A phenylalanine, set among alanines and leucines and flanked by asparagines and lysines, marks this largely helical site on Cmr5, a bacterial protein of the CRISPR type III-B/RAMP module.

Target sequence: MVSLEQIRAYNAFQAAQQVGANKDFLAFARNLPSLFQNNGLLATWAFMLAKAKKENYTINIMNTLLEHFRTPQIGLVPNDQKTAEEVFNAVWTQASFQSQQLMNLTAEAIAFSGWIKRAAEALCDTEGGQG

Starting minibinder, 94 residues: HDDDDYDSFEAMLEEFIDFIDDPDDYKYLEYILQGIAIEFEFSKDDSDRKERLLRQLRQLAQEARQAYRNGKINKREMKRFLRRIGRIRREYAQ

Structure prediction before any mutation:
Amino acid sequence: MVSLEQIRAYNAFQAAQQVGANKDFLAFARNLPSLFQNNGLLATWAFMLAKAKKENYTINIMNTLLEHFRTPQIGLVPNDQKTAEEVFNAVWTQASFQSQQLMNLTAEAIAFSGWIKRAAEALCDTEGGQG
Amino acid sequence: HDDDDYDSFEAMLEEFIDFIDDPDDYKYLEYILQGIAIEFEFSKDDSDRKERLLRQLRQLAQEARQAYRNGKINKREMKRFLRRIGRIRREYAQ
Repeated sequence: MVSLEQIRAYNAFQAAQQVGANKDFLAFARNLPSLFQNNGLLATWAFMLAKAKKENYTINIMNTLLEHFRTPQIGLVPNDQKTAEEVFNAVWTQASFQSQQLMNLTAEAIAFSGWIKRAAEALCDTEGGQG
Repeated sequence: HDDDDYDSFEAMLEEFIDFIDDPDDYKYLEYILQGIAIEFEFSKDDSDRKERLLRQLRQLAQEARQAYRNGKINKREMKRFLRRIGRIRREYAQ
């Protein structure tokens, strides 16, 4: 049986491996856990949607999060065709979406983004080696 | 949690405001504001989080005024956005 932490780590390292060396992704990933913790899932997601107009790396982060949420053992978002913007607009911000579901998503986003940060520090730093 | 991520939020918001170049982009400011309003409901007993959300509302207001001064949004859009911020801040004061 694979633990929840193993699933988080695997998904985060897979995403960082696919991104590779990228200073912007690394810088954003370093801030991501605190952004979720301080501002919540929805405000952070809205920032990422806005930046996706100019910057590919926030698209990558949102898709990494959705792929993780859709992993069967996590199961917080259904496997449908909704994009990052559609999930926000059509599901998460609707009055029918239960606050407990949003709290569960936010808690998982915080925990998983800790692994995104670790993975980006390991695999996405371009130079420097500072650790 | 001290939360020097306040600086990264401010930097992201400033970068977003430089990004606005048509009326449809303004919807993302409304999305950010909606997200903050919803997250307020989860801050019942967390005074540090409430204080950070109030600071973020002030930053959004400043950025909306700056966008108007820079010609990125019109006066009506700015006033509508500031009015929504004021409503949310009043709810926090209760």

All structures and binding outcomes here came from computation, and none was measured.

The binder initially laid its first two helices across target Phe47 and its neighbours, while its third reached target Asn38 and Asn39. Each variant was made from the reference, the best design up to that point, and compared with it. Replacements always refer to the binder.

With L53Y, in helix 3, predicted affinity rose. The leucine had grazed target Asn38, and the tyrosine only brushed Asn39 and Gly40. Elsewhere, binder Tyr31 settled against target Glu85, while binder Phe9 and Leu13 left target Phe47. These shifts offered no clear explanation for the gain, but the variant became the reference.

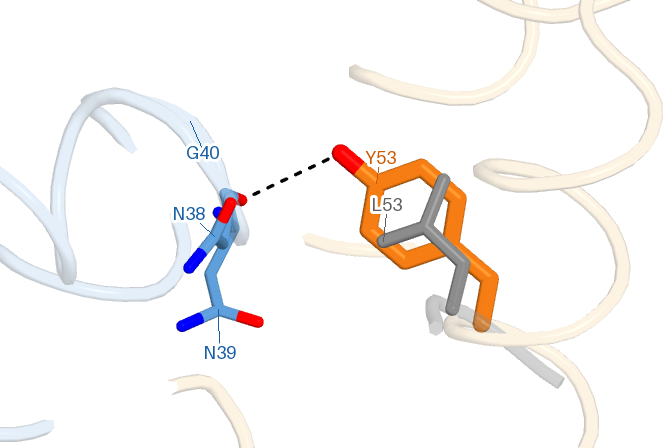
L53Y beside target Asn38, Asn39 and Gly40, with the old side chain gray, the new one orange and target residues blue. Dashes in these pictures mark polar contacts in a single prediction; the text counts only contacts that most of the models share.

I38K, in helix 2, left computed binding about the same and was not kept. The isoleucine had rested on target Leu42 and Thr93. The lysine still lay against Leu42 and hydrogen-bonded to the target backbone at Gln94 and Phe97, so new polar contacts may have offset the lost packing.

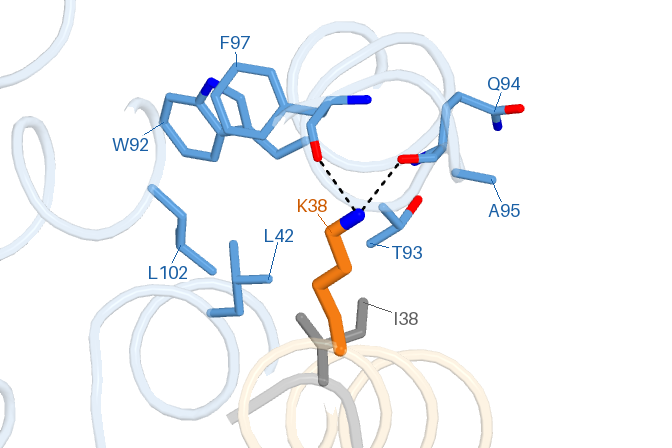
I38K with target Leu42, Thr93, Gln94 and Phe97.

The pair F16H and R52K was predicted to bind more weakly. In helix 1, Phe16 had covered target Phe47 and Ala50, whereas histidine found no lasting partner. In helix 3, Lys52 stayed against target Asn38, as the arginine had, and added a hydrogen bond to its backbone. Uncovering the hydrophobic patch seemed the likelier cause, though neither replacement was tested alone.

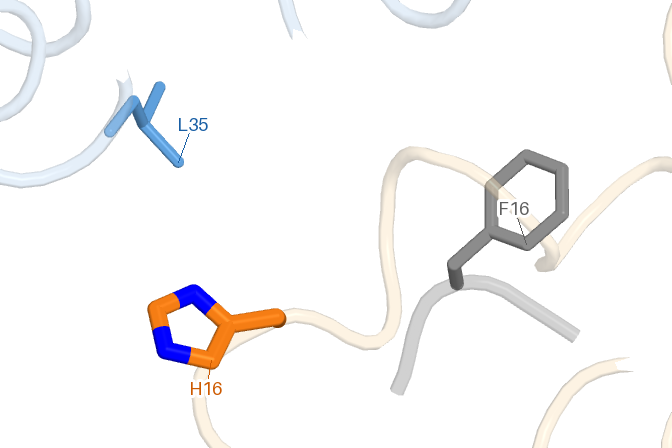
F16H near target Leu35, with the old binder laid onto the new pose.

S8Q with F16I, both in helix 1, outperformed the reference in silico and was carried forward. Ser8 had only skimmed target Leu35; the longer glutamine lay against it and hydrogen-bonded to target Ser34, Asn38 and Asn39. An amide both donates and accepts hydrogen bonds, which suits such a cluster. Ile16 kept the phenylalanine's contacts with target Phe47 and Ala50, suggesting that a ring was unnecessary. Binder Arg52 also gained a bond to the backbone of target Asn38, and binder Asp22 lost its salt bridge to target Lys53. The credit belonged to the pair.

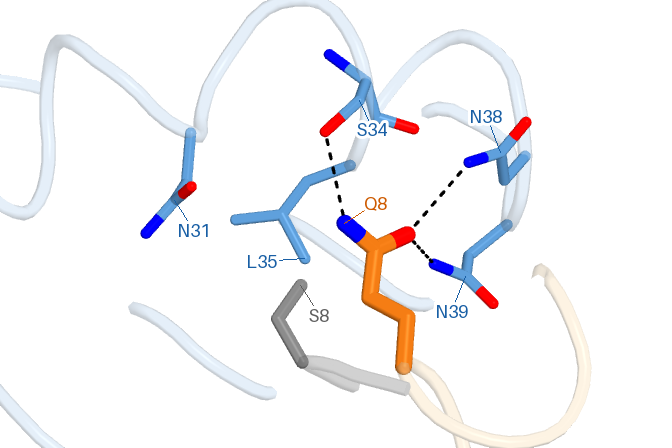
S8Q among target Ser34, Leu35, Asn38 and Asn39.

Computed binding went down with Y31N, in helix 2. The tyrosine had lain on target Leu49, Phe88 and Asn89 and hydrogen-bonded to Glu85 and Asn89. Asparagine reached only Phe88, and binder Tyr28 also came away from target Leu49. In this background, the shorter side chain apparently left too much surface uncovered.

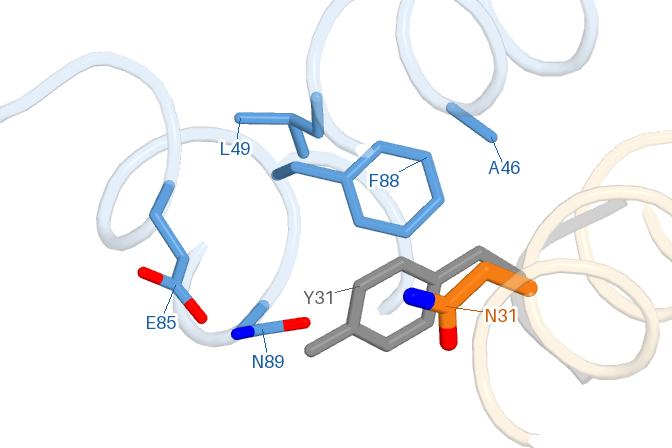
Y31N facing target Leu49, Glu85, Phe88 and Asn89.

Y28F, a turn earlier in that helix, made little difference to predicted affinity, and the tyrosine stayed. Either ring rested on target Leu49 and Ala50, so the hydroxyl seemed to contribute little here.

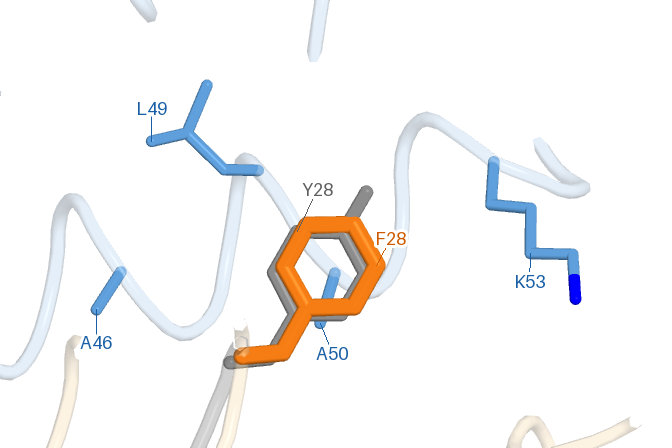
Y28F beside target Ala46, Leu49, Ala50 and Lys53.

Predicted affinity increased with F19N and D22E, and both entered the reference. In helix 1, Phe19 had leaned on target Ala50, Lys51 and Lys54. Asparagine kept the Lys54 contact and made a backbone hydrogen bond with target Lys53. Loop position 22 had no persistent contact as either acid. A small polar residue may suit this lysine-rich edge, but the two effects could not be separated.

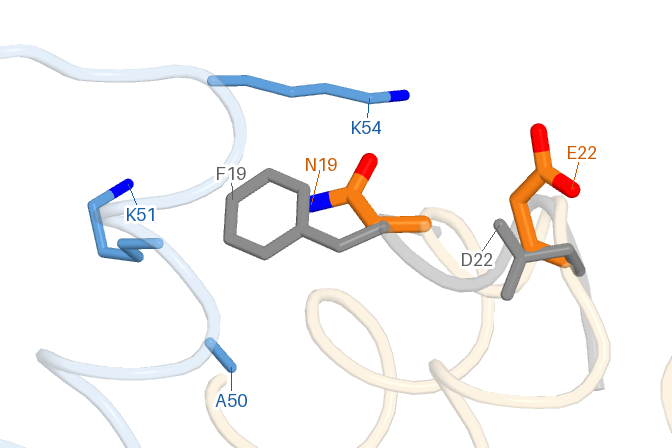
F19N and D22E with target Ala50, Lys51 and Lys54.

Combining Q34F in helix 2 with Q56V in helix 3 made predicted affinity fall sharply. Phenylalanine sat on target Thr93 as the glutamine had, but valine could not reproduce the hydrogen bond from Gln56 to target Asn39. Binder Gln8 lost its bond to Asn39 too, and binder Glu15 and Ile32 left target Phe47 and Ala43, respectively. New contacts from binder Phe9 and Arg49 apparently did not compensate for this wider disturbance.

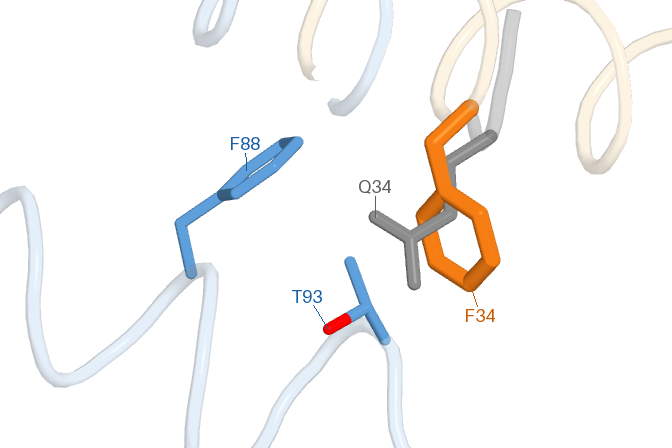
Q34F near target Phe88 and Thr93.

The helix 2 variant E39I was predicted to bind far more weakly. The glutamate had lain against target Gly40 and hydrogen-bonded to the backbone of Leu41 and Leu42. Isoleucine only grazed target Asn39 and Leu102, although binder Phe42 picked up target Met103. A carboxylate can satisfy exposed backbone amides at the start of a helix, and a branched hydrocarbon probably fitted that spot poorly.

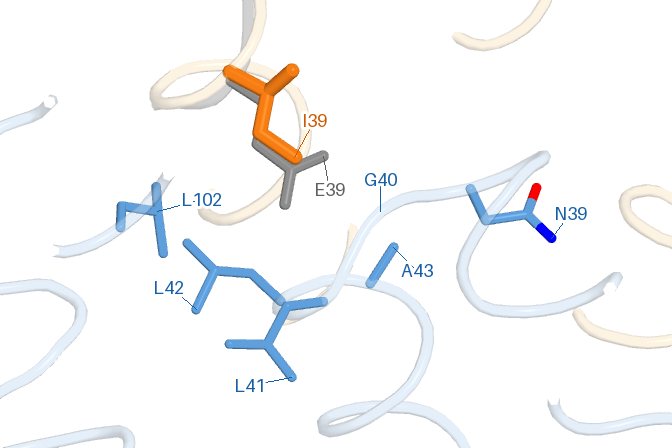
E39I beside target Asn39, Gly40, Leu41, Leu42 and Leu102.

Q8R together with K27N greatly underperformed in silico. The reference had Gln8 bonded to target Ser34, Asn38 and Asn39, and Lys27, in helix 2, paired with target Glu85. The variant could not be placed reliably on the target, so its contacts were unknown. Losing either the amide network or the salt bridge could have contributed.

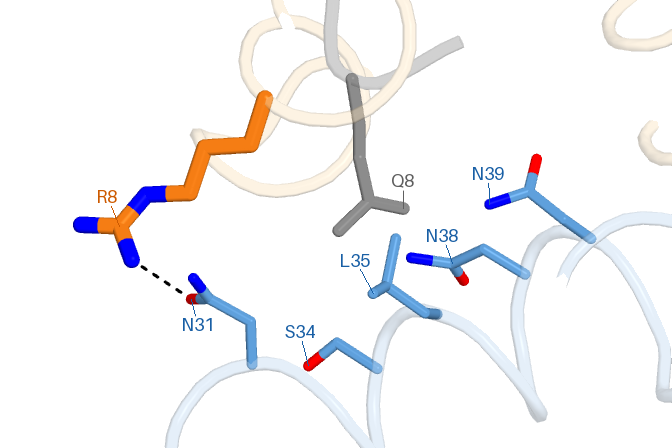
Q8R with target Ser34, Leu35, Asn38 and Asn39.

With Q8N and D25E, computed binding went down steeply. Asn8, one methylene shorter than glutamine, held none of the former contacts with target Ser34, Leu35, Asn38 or Asn39. Glu25, in helix 2, preserved the aspartate's packing and salt bridge with target Lys53, but binder Asn19 and Asp21 lost their bonds to that lysine, and binder Asp5 lost its bond to target Asn38. Insufficient reach at position 8 was a plausible cause, as was the rearrangement around Lys53.

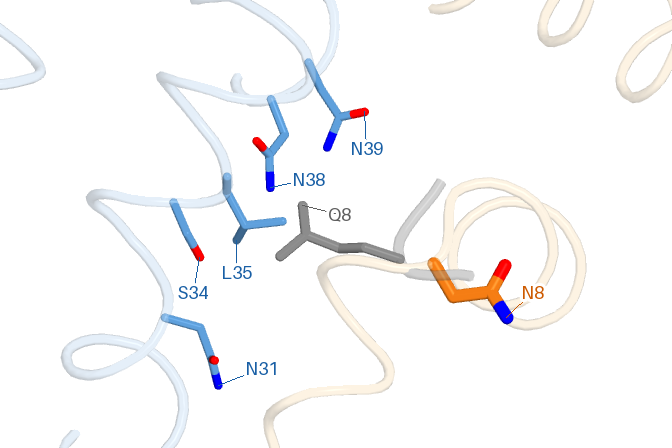
Q8N among target Ser34, Leu35, Asn38 and Asn39.

The variant carrying D5K and G35A was predicted to bind more tightly and became the reference. In helix 2, Gly35 had scarcely reached target Leu42, while alanine fitted against both Leu42 and Ala43. In helix 1, Lys5 stayed against target Asn38 without the aspartate's hydrogen bond. Target Asn39 gained packing from binder Met12 and lost its bond to binder Gln56. The added methyl may have filled a small gap and steadied the helix, though its share was not isolated.

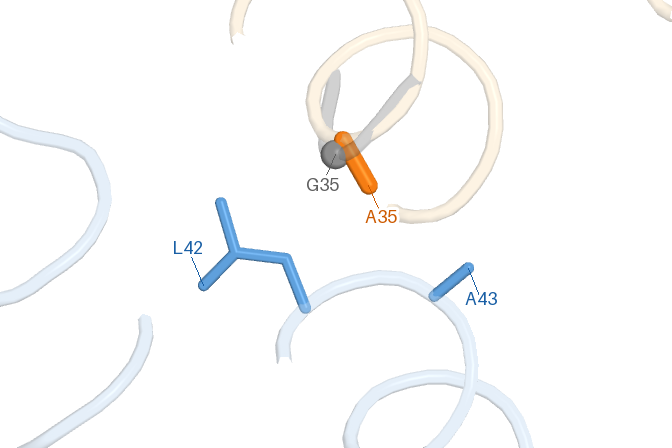
G35A facing target Leu42 and Ala43.

Predicted affinity decreased with F42V and Q56M. In helix 2, Phe42 had spanned target Gln98, Ser99 and Leu102, and valine reached only the latter two. Methionine gave up the faint contacts of Gln56 with target Asn38 and Asn39. Binder Met12 left Asn39, while binder Glu39 regained bonds to the target backbone that had lapsed in the reference. The smaller hydrophobic surface at position 42 may have been responsible.

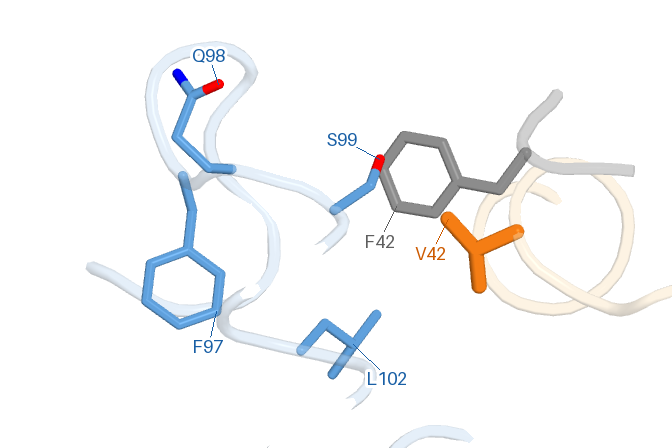
F42V beside target Phe97, Gln98, Ser99 and Leu102.

Y31N, now paired with R49K in helix 3, left predicted affinity essentially unchanged and was not adopted. Asparagine again kept only target Phe88 of the tyrosine's partners, and neither residue at position 49 engaged the target steadily. Target Asn39 recovered its bond to binder Gln56 and lost binder Met12. The contacts did not explain why losing the tyrosine was tolerated this time; the changed background or Lys49 may have mattered.

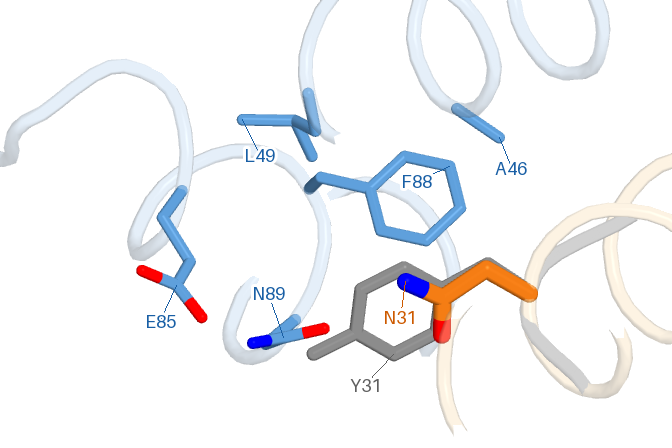
Y31N with target Leu49, Glu85, Phe88 and Asn89.

D21Y, in the loop between helices 1 and 2, sent computed binding far down. The aspartate had by then formed a salt bridge with target Lys54, and tyrosine merely lay against that lysine. As a lone replacement, it suggested that a small acidic residue was valuable beside the target's lysines.

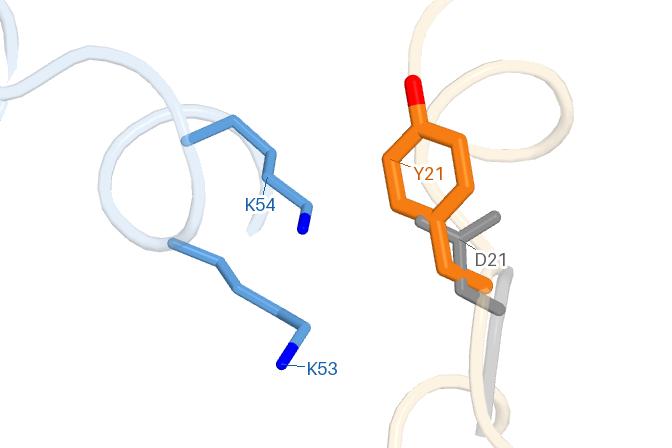
D21Y near target Lys53 and Lys54.

Y28F combined with Y31V was predicted to bind much more weakly. Phe28 kept target Ala50 but traded Leu49 for Lys53. Val31 touched target Ala46 and Phe88, without the tyrosine's packing on Leu49 or its bonds to Glu85 and Asn89. The salt bridge from binder Lys27 to Glu85 also broke. Since each tyrosine had been replaced without penalty in some variant, the combined loss around Leu49 and Glu85 may have been what counted.

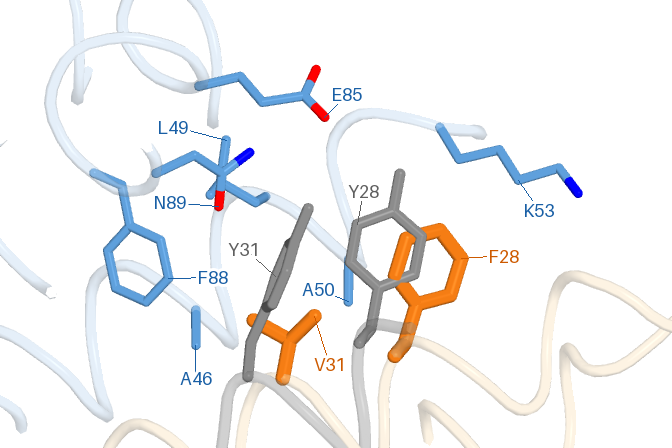
Y28F and Y31V with target Leu49, Ala50, Lys53, Glu85, Phe88 and Asn89.

For I38K with R89I, predicted affinity fell a long way. Lys38 again kept target Leu42 and exchanged Thr93 for the backbone of Gln94 and Phe97. This time binder Gln34 also left Thr93, while binder Met12 gained target Leu35. Position 89, in helix 4, had no stable target contact before or after. Because I38K alone had been neutral earlier, an effect of Ile89 on the binder's fold, or of the newer background, was possible, but the contacts did not settle it.

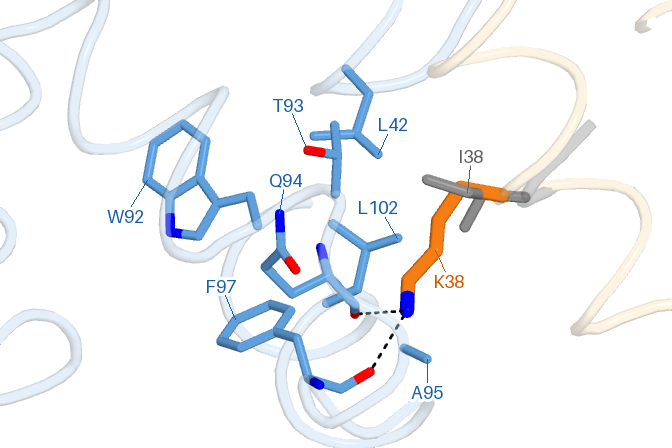
I38K beside target Leu42, Thr93, Gln94 and Phe97.

The best design overall carried D5K, S8Q, F16I, F19N, D22E, G35A and L53Y. It was predicted to bind far more tightly than the starting design, with a confidently modelled interface.

Its sequence: HDDDKYDQFEAMLEEIIDNIDEPDDYKYLEYILQAIAIEFEFSKDDSDRKERYLRQLRQLAQEARQAYRNGKINKREMKRFLRRIGRIRREYAQ

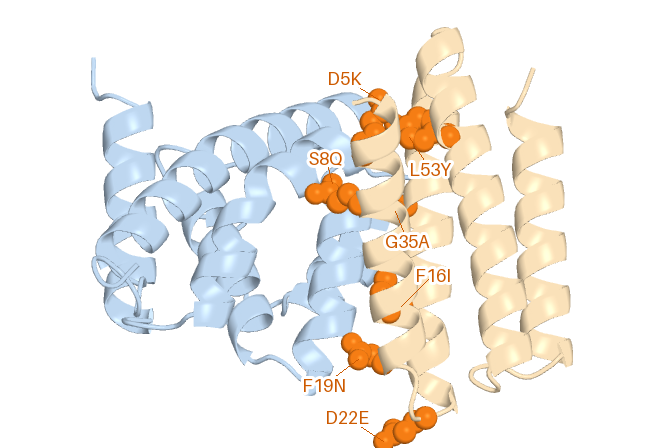
The whole final complex, with the target pale blue, the binder pale orange and side chains that differ from the start as orange spheres.

The predictions favored a close-fitting hydrophobic centre: binder Met12 and Ile16 on target Phe47, Ile32 and a small Ala35 over target Ala43, Ile38 on target Leu42 and Thr93, and a large ring at position 42 against target Leu102. Aromatic residues at binder positions 28 and 31 covered target Leu49, Ala50 and Phe88, although the need for Tyr31 depended on context.

Around that centre, they favored polar side chains of suitable length and charge: glutamine at position 8 for target Ser34, Asn38 and Asn39, acids at 15, 21 and 25 for target Lys51, Lys54 and Lys53, and lysine at 27 for target Glu85. Glutamate was preferred at 39, even though its backbone bonds came and went. The clearest things to avoid were hydrophobic replacements like those tried at binder Asp21 and Glu39. On the less certain evidence of paired replacements, the predictions also disfavored asparagine or arginine at 8, histidine at 16, valine at 42, and changing the tyrosines at 28 and 31 together.